# Designing a minibinder against a Helotiales Altered inheritance of mitochondria 32 protein

An exposed strand edge offers hydrogen bonds to any backbone that lines up with it, so recognition depends on the side chains around it. At this site on Altered inheritance of mitochondria 32 protein from Helotiales, those include leucines and prolines interspersed with charges of both signs. A binder has to cover the nonpolar surface while accommodating the charges.

Target sequence (possibly one domain of the protein): MTSDHSSTVPIEVAISDIIVTESETNQSPMVKLKVALRNKSDKPISFLRWSTPFDPRAVPSGVFEFKSAATGELAPCLNLKLNRKMPESGTYDGEDIEHIDAGGEISKNIEVKAPEVVLSKGEKYVVKAKGSWMHVITGETTDMKSDDDGALRGDFESEGVEVETG

Starting binder, 72 residues: EEEEDIKYSIYLYADNEARLPALKEWLDDFIDEIIEEGKDDDGVEDVEIEVEKEDDGDGYSLYLYVYYVRKQ

This is the structural model for those sequences.
Amino acid sequence: MTSDHSSTVPIEVAISDIIVTESETNQSPMVKLKVALRNKSDKPISFLRWSTPFDPRAVPSGVFEFKSAATGELAPCLNLKLNRKMPESGTYDGEDIEHIDAGGEISKNIEVKAPEVVLSKGEKYVVKAKGSWMHVITGETTDMKSDDDGALRGDFESEGVEVETG
Amino acid sequence: EEEEDIKYSIYLYADNEARLPALKEWLDDFIDEIIEEGKDDDGVEDVEIEVEKEDDGDGYSLYLYVYYVRKQ
Repeated sequence: MTSDHSSTVPIEVAISDIIVTESETNQSPMVKLKVALRNKSDKPISFLRWSTPFDPRAVPSGVFEFKSAATGELAPCLNLKLNRKMPESGTYDGEDIEHIDAGGEISKNIEVKAPEVVLSKGEKYVVKAKGSWMHVITGETTDMKSDDDGALRGDFESEGVEVETG
Repeated sequence: EEEEDIKYSIYLYADNEARLPALKEWLDDFIDEIIEEGKDDDGVEDVEIEVEKEDDGDGYSLYLYVYYVRKQ
């Protein structure tokens, strides 16, 4: 049996509540969705939001992948590359840290539109959230040290959700 | 002048020169978002952005270098 246990990071990523907004005669529809992060552990979690669905730049960076059901091709995305400087203080800024209570869940409303992601009208897509956990701490913590050997890392990929653009 | 002053940098590539005019308005809005986001942080007085464009014949590479100016 191949290892299909995805991650040592106990956070589940799920997409729901998809709303497609049509522009009148415009070329590219807008999609609104909810992304939820559920702490599957019995300890609180703190994590660095960079490259996650909670990254302020998640959409233009390609965290939300839209694949055409008809062609298998990905919708065009800017695919920004962000190079964020590691903190000189040795502690991540609090604004870059997200927190989930033990067994808890946090969610965010995401807006996907051109030119960040260019969707075709009248198309069926499967959307997934894909990316990496860069720094995850389980248990109570008073700071987020960038060199913490106990920090977890891993990849995430949500289940796919169908989206039809009109 | 030195890259150690950069808070972060952003790279994007427009693989079709026809797309650059369509991206101009988006880029202006994006820069405004970056500035607003930085100024929401305690201790940040201003956000400076340096934009560098490279024409490579088939398209354009855009580099944004974002600097935070801290409050004293």

All structures and changes in binding described here come from prediction, and none was measured at the bench.

The binder's first strand pairs with the target through backbone hydrogen bonds from K7, S9 and Y11 to target K85, N83 and K81. Between them, binder Y8, I10 and L12 cover target R84, L82 and L80. The binder's first helix lies alongside, with W26 against target L78, P115 and E116, and with E33 and E37 forming salt bridges to target R57.

Each variant is compared with the baseline, the best design up to that point. Swaps always refer to binder residues.

## L12A

L12A is predicted to be deleterious. Leucine on the first strand rests against target L80, whereas alanine only grazes L78 and L80. Binder L23 also loses contact with target P115. The methyl group is probably too short to cover this nonpolar patch, and the starting design remains the baseline.

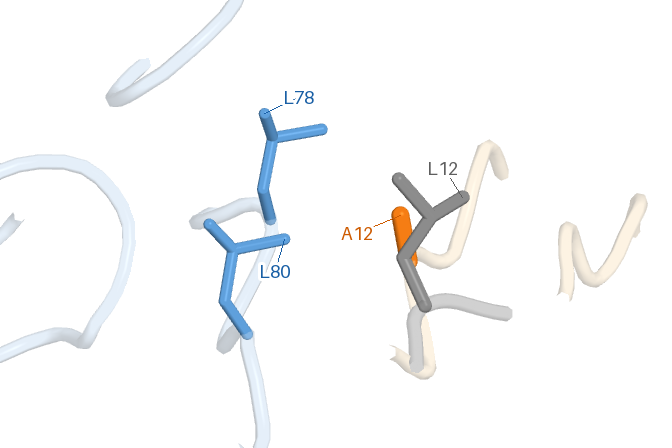
L12A beside target L78 and L80, with the old side chain gray, the new one orange and target residues blue, as in all close-ups. Only one of the repeated predictions is pictured each time, with dashes for its possible hydrogen bonds; the text goes by what most predictions agree on, which may be fewer bonds.

## I10S/D41E

I10S/D41E ranks lower. Isoleucine on the first strand spans target L80 and L82, but the small, polar serine reaches only L82. In the loop after the helix, D41 already sits near target E95, and the longer glutamate brings its negative charge near D93 too. Lost packing and added repulsion are both plausible costs.

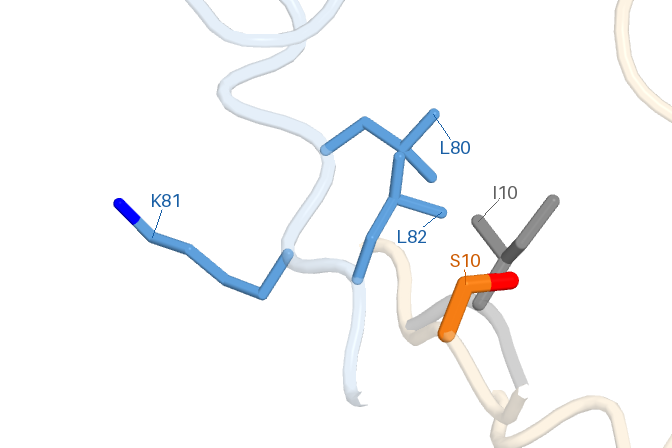
I10S with target L80, K81 and L82.

## Y11H/W26F

This pair underperforms in silico. Histidine keeps the backbone hydrogen bond to target K81 but loses tyrosine's packing against that residue. Phenylalanine in the helix still lies against target L78, P115 and E116 and adds P60 and L80, yet it lacks the indole NH and gives up the hydrogen bond to E116. Either loss could explain the result.

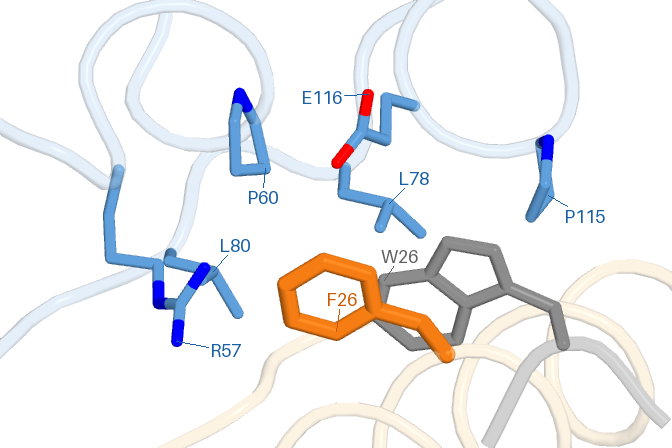
W26F among target R57, P60, L78, L80, P115 and E116.

## I6L/D41N

I6L/D41N is computed to be favorable and becomes the baseline. Leucine, like isoleucine, only brushes target K85. Asparagine keeps roughly the shape of aspartate while removing the charge near target E95. Relief of repulsion is the likelier explanation, although neither swap is tested alone. The L23 contact with target P115 disappears here too, so a gain is possible without it.

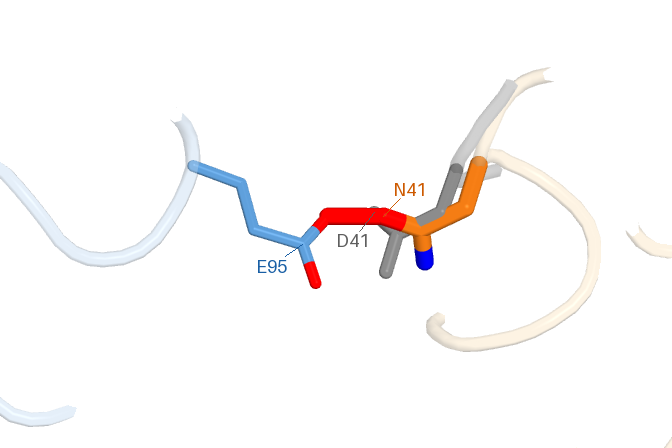
D41N beside target E95.

## K53I

K53I is predicted to be neutral, and the baseline stands. Neither lysine nor isoleucine at this second-strand position makes a lasting contact with the target. Binder L23 regains target P115, with no evident benefit.

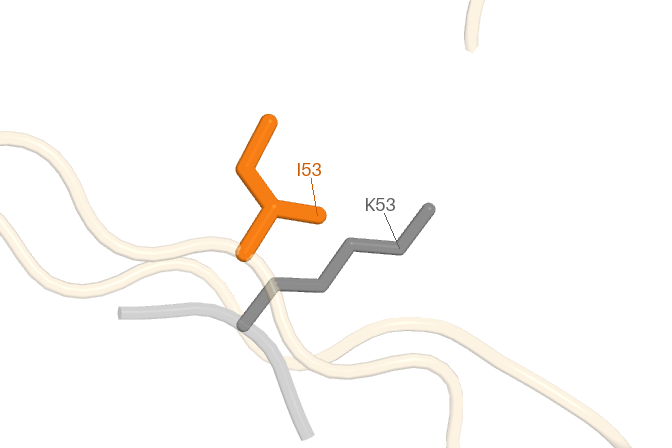
K53I, with no target residue near enough to be drawn.

## W26Y/I34Y

The model finds W26Y/I34Y far less likely to bind. It cannot place the variant reliably, so only the old contacts can guide us. In the baseline, W26 nestles among target L78, L80, P115 and E116 and hydrogen-bonds to E116, while I34 just reaches R57. Tyrosine may fit the tryptophan's place poorly, or a new ring at 34 may crowd the helix.

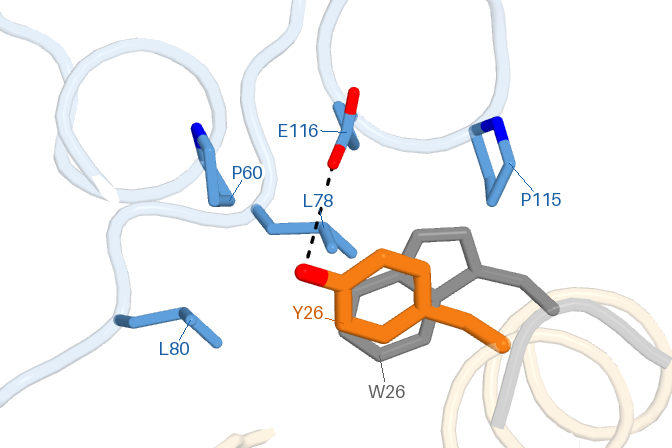
W26Y with target P60, L78, L80, P115 and E116.

## L6Q/W26V

L6Q/W26V ranks much lower, and its position on the target is uncertain. L6 has only a glancing contact with target K85 to lose. Valine at 26, however, has neither the broad ring nor the hydrogen-bond donor of tryptophan, which makes it the stronger suspect.

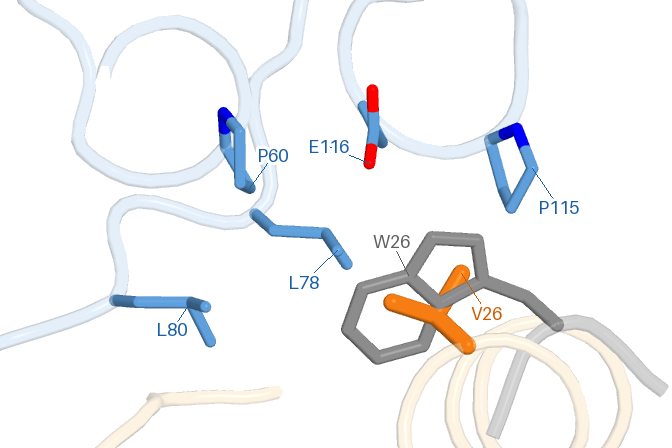
W26V with target P60, L78, L80, P115 and E116.

## I10N/W26M

This combination is computed to be strongly unfavorable, with no dependable bound structure. Asparagine puts a polar amide where I10 covered target L80 and L82. Methionine is nonpolar but flexible, and cannot reproduce the tryptophan's bond to target E116. Both original residues contact L80, so the swaps may undermine the same patch from the strand and the helix.

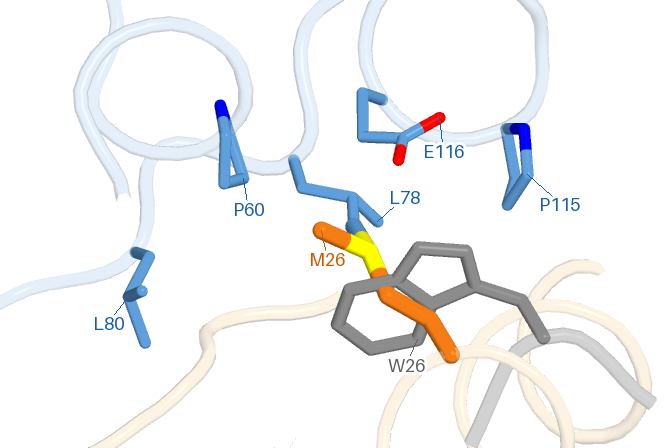
W26M with target P60, L78, L80, P115 and E116.

## K7Y

K7Y is less likely to bind, by the model. Lysine on the first strand makes a salt bridge to target D93 and a backbone hydrogen bond to K85. Tyrosine loses both and merely skims target R84. The missing backbone bond suggests that the bulky ring disturbs this end of the strand pairing.

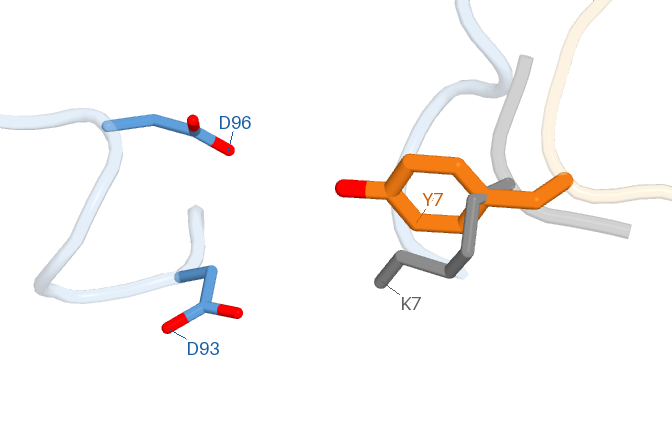
K7Y with target D93 and D96.

## E33P

E33P is predicted to be severely deleterious. The model no longer settles on a complex. Proline removes the carboxylate that paired with target R57, and it also lacks the backbone NH that a helix needs. The damage may therefore reflect a distorted helix as much as a lost salt bridge.

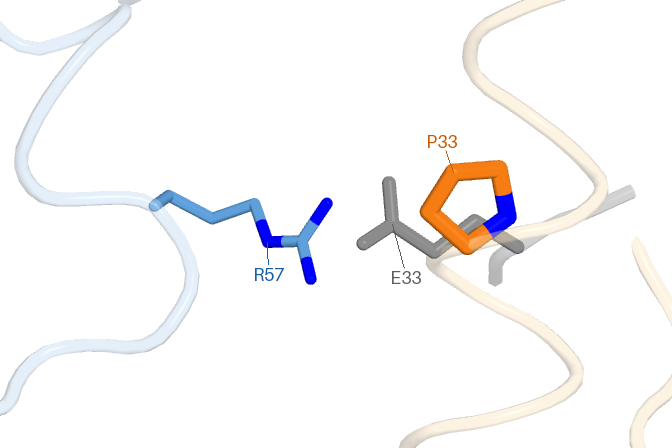
E33P beside target R57.

## K7A/F30L

K7A/F30L outperforms the baseline in silico and replaces it. Alanine gives up the salt bridge to target D93 but retains the backbone bond to K85. In the helix, leucine keeps phenylalanine's contact with target R57 and loses the one with L80, while W26 gains target P60.

These contacts do not clearly explain the gain or assign it to either swap. The comparison with K7Y does suggest that strand pairing matters more at position 7 than the salt bridge.

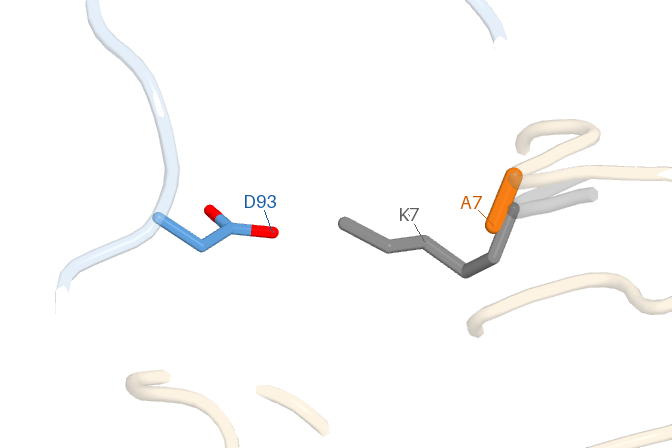
K7A beside target D93.

## L12D/E37L

L12D/E37L ranks far lower and yields no trustworthy arrangement of the two proteins. Aspartate places a charge where L12 covered target L80, and leucine at 37 cannot keep the helix's salt bridge to target R57. Each swap mismatches the chemistry of its old partner, so both may contribute.

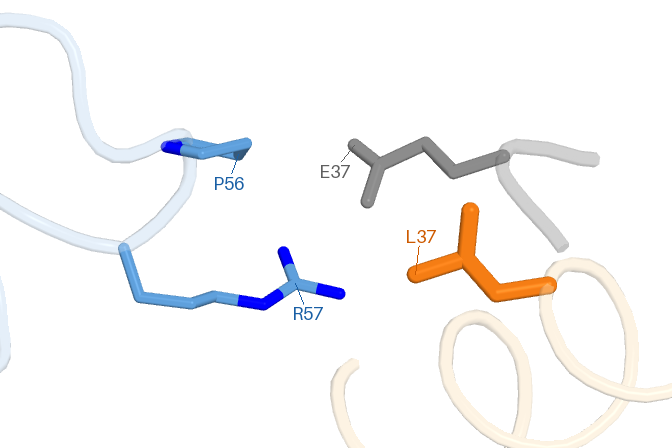
E37L with target P56 and R57.

## L12K

On its own, L12K is computed to be highly unfavorable, and the binding mode becomes unclear. Lysine has a long hydrocarbon stem, but its charged tip is costly to bury against target L80. Together with the alanine and aspartate variants, this suggests that position 12 needs both size and nonpolar character.

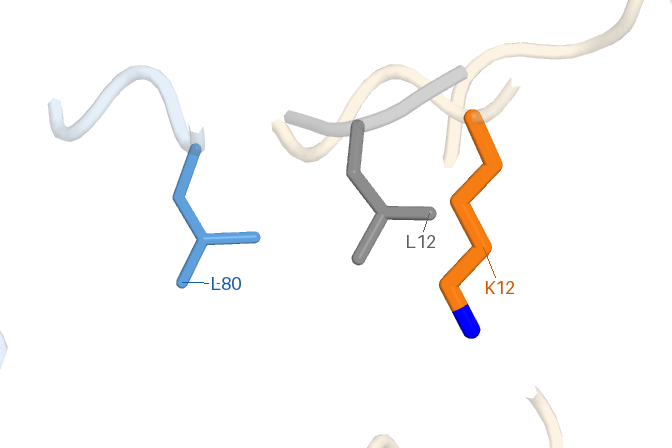
L12K near target L80, with the variant laid onto the earlier design's pose.

## Y68F

Y68F underperforms in silico. This third-strand position has no persistent target contact with or without its hydroxyl. Elsewhere, binder L23 meets target P115, N41 meets target D93, and the acidic D42 also approaches D93. That repulsion might contribute, but the contacts offer no direct explanation.

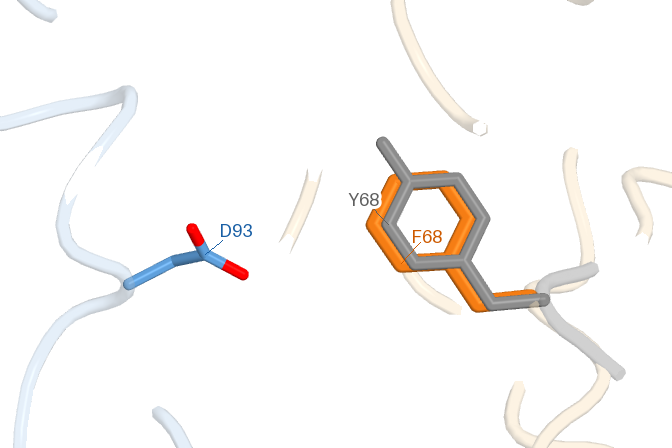
Y68F with target D93.

## S9E/L30A

The model rates S9E/L30A about level with the baseline, so it is not adopted. Glutamate preserves the backbone bond to target N83 and adds a salt bridge to K85, while alanine withdraws from target R57. A gain and a loss may cancel, or both may matter little.

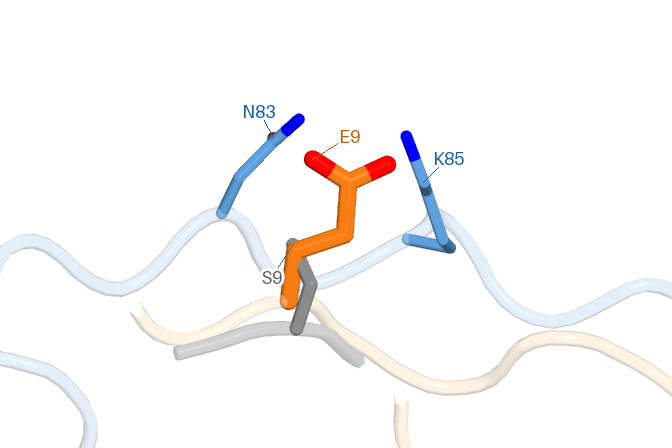
S9E with target N83 and K85.

## Y8W/Y68H

This variant is predicted to be deleterious. Tryptophan on the first strand covers target L82 and R84, as tyrosine did, and histidine at 68 stays clear of the target. The contacts leave the decline unexplained. Both variants that replace Y68 rank lower, which hints at a role within the binder's own fold.

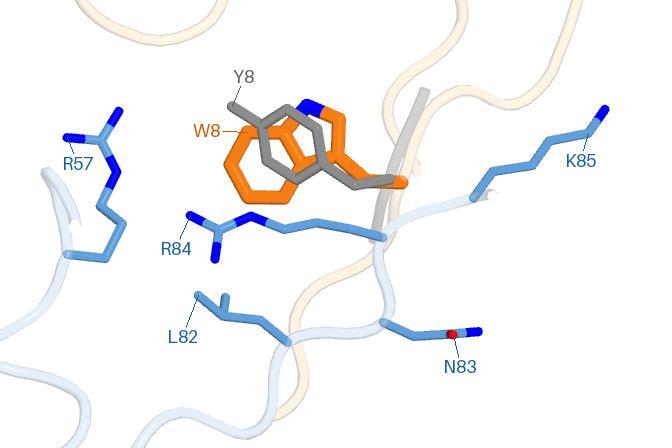
Y8W among target R57, L82, N83, R84 and K85.

## D40A

D40A is predicted to be beneficial and is carried forward. Aspartate at the end of the helix makes only marginal contact with target E95, whereas alanine settles against it. Binder E37 gains target P56, N41 gains target D93, and R70 on the third strand forms a salt bridge to D93, although W26 loses target P60. Removing a carboxylate probably lets this end of the binder approach the acidic patch, and alanine also suits a helix.

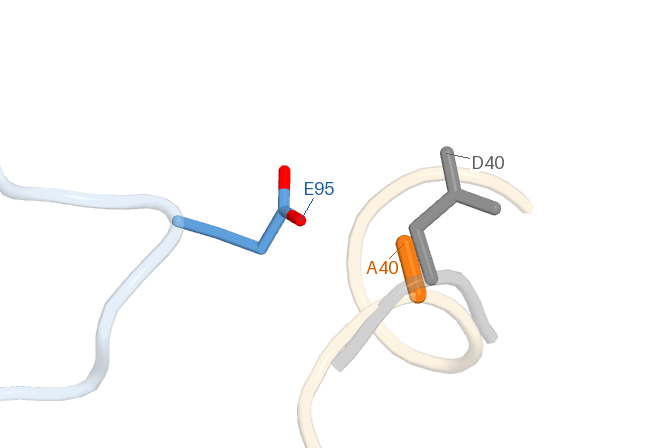
D40A beside target E95.

## The resulting design

The best design overall carries I6L/K7A/F30L/D40A/D41N. It ranks far above the starting binder in the predictions, and its interface is modelled with confidence.

Final sequence: EEEEDLAYSIYLYADNEARLPALKEWLDDLIDEIIEEGKANDGVEDVEIEVEKEDDGDGYSLYLYVYYVRKQ

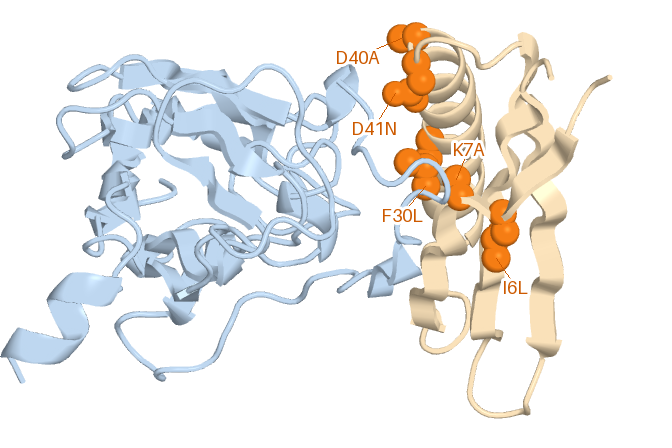
The whole final complex, with the target pale blue, the binder pale orange and side chains that differ from the start shown as orange spheres.

## What this target asks of a binder

The predictions favor a strand that pairs with target K85, N83 and K81 through binder positions 7, 9 and 11. Alanine at 7 preserves this pairing, while tyrosine does not. Sizeable nonpolar side chains, I10 and L12, suit target L80 and L82, and the aromatic Y8 and Y11 cover R84 and K81. The clearest warning is against shrinking or charging position 12.

On the helix, the model favors tryptophan at 26, which combines broad packing with a hydrogen bond to target E116. Every variant replacing it ranks lower, though each also carries a second swap. Acidic residues at 33 and 37 complement target R57, and proline at 33 is best avoided. Position 30 appears more tolerant, and Y68 seems worth keeping despite lying outside the interface.

Near target D93 and E95, the predictions favor small, uncharged residues at binder positions 40 and 41, with R70 supplying a positive partner. Acidic side chains belong opposite R57 and are best kept away from this negatively charged patch.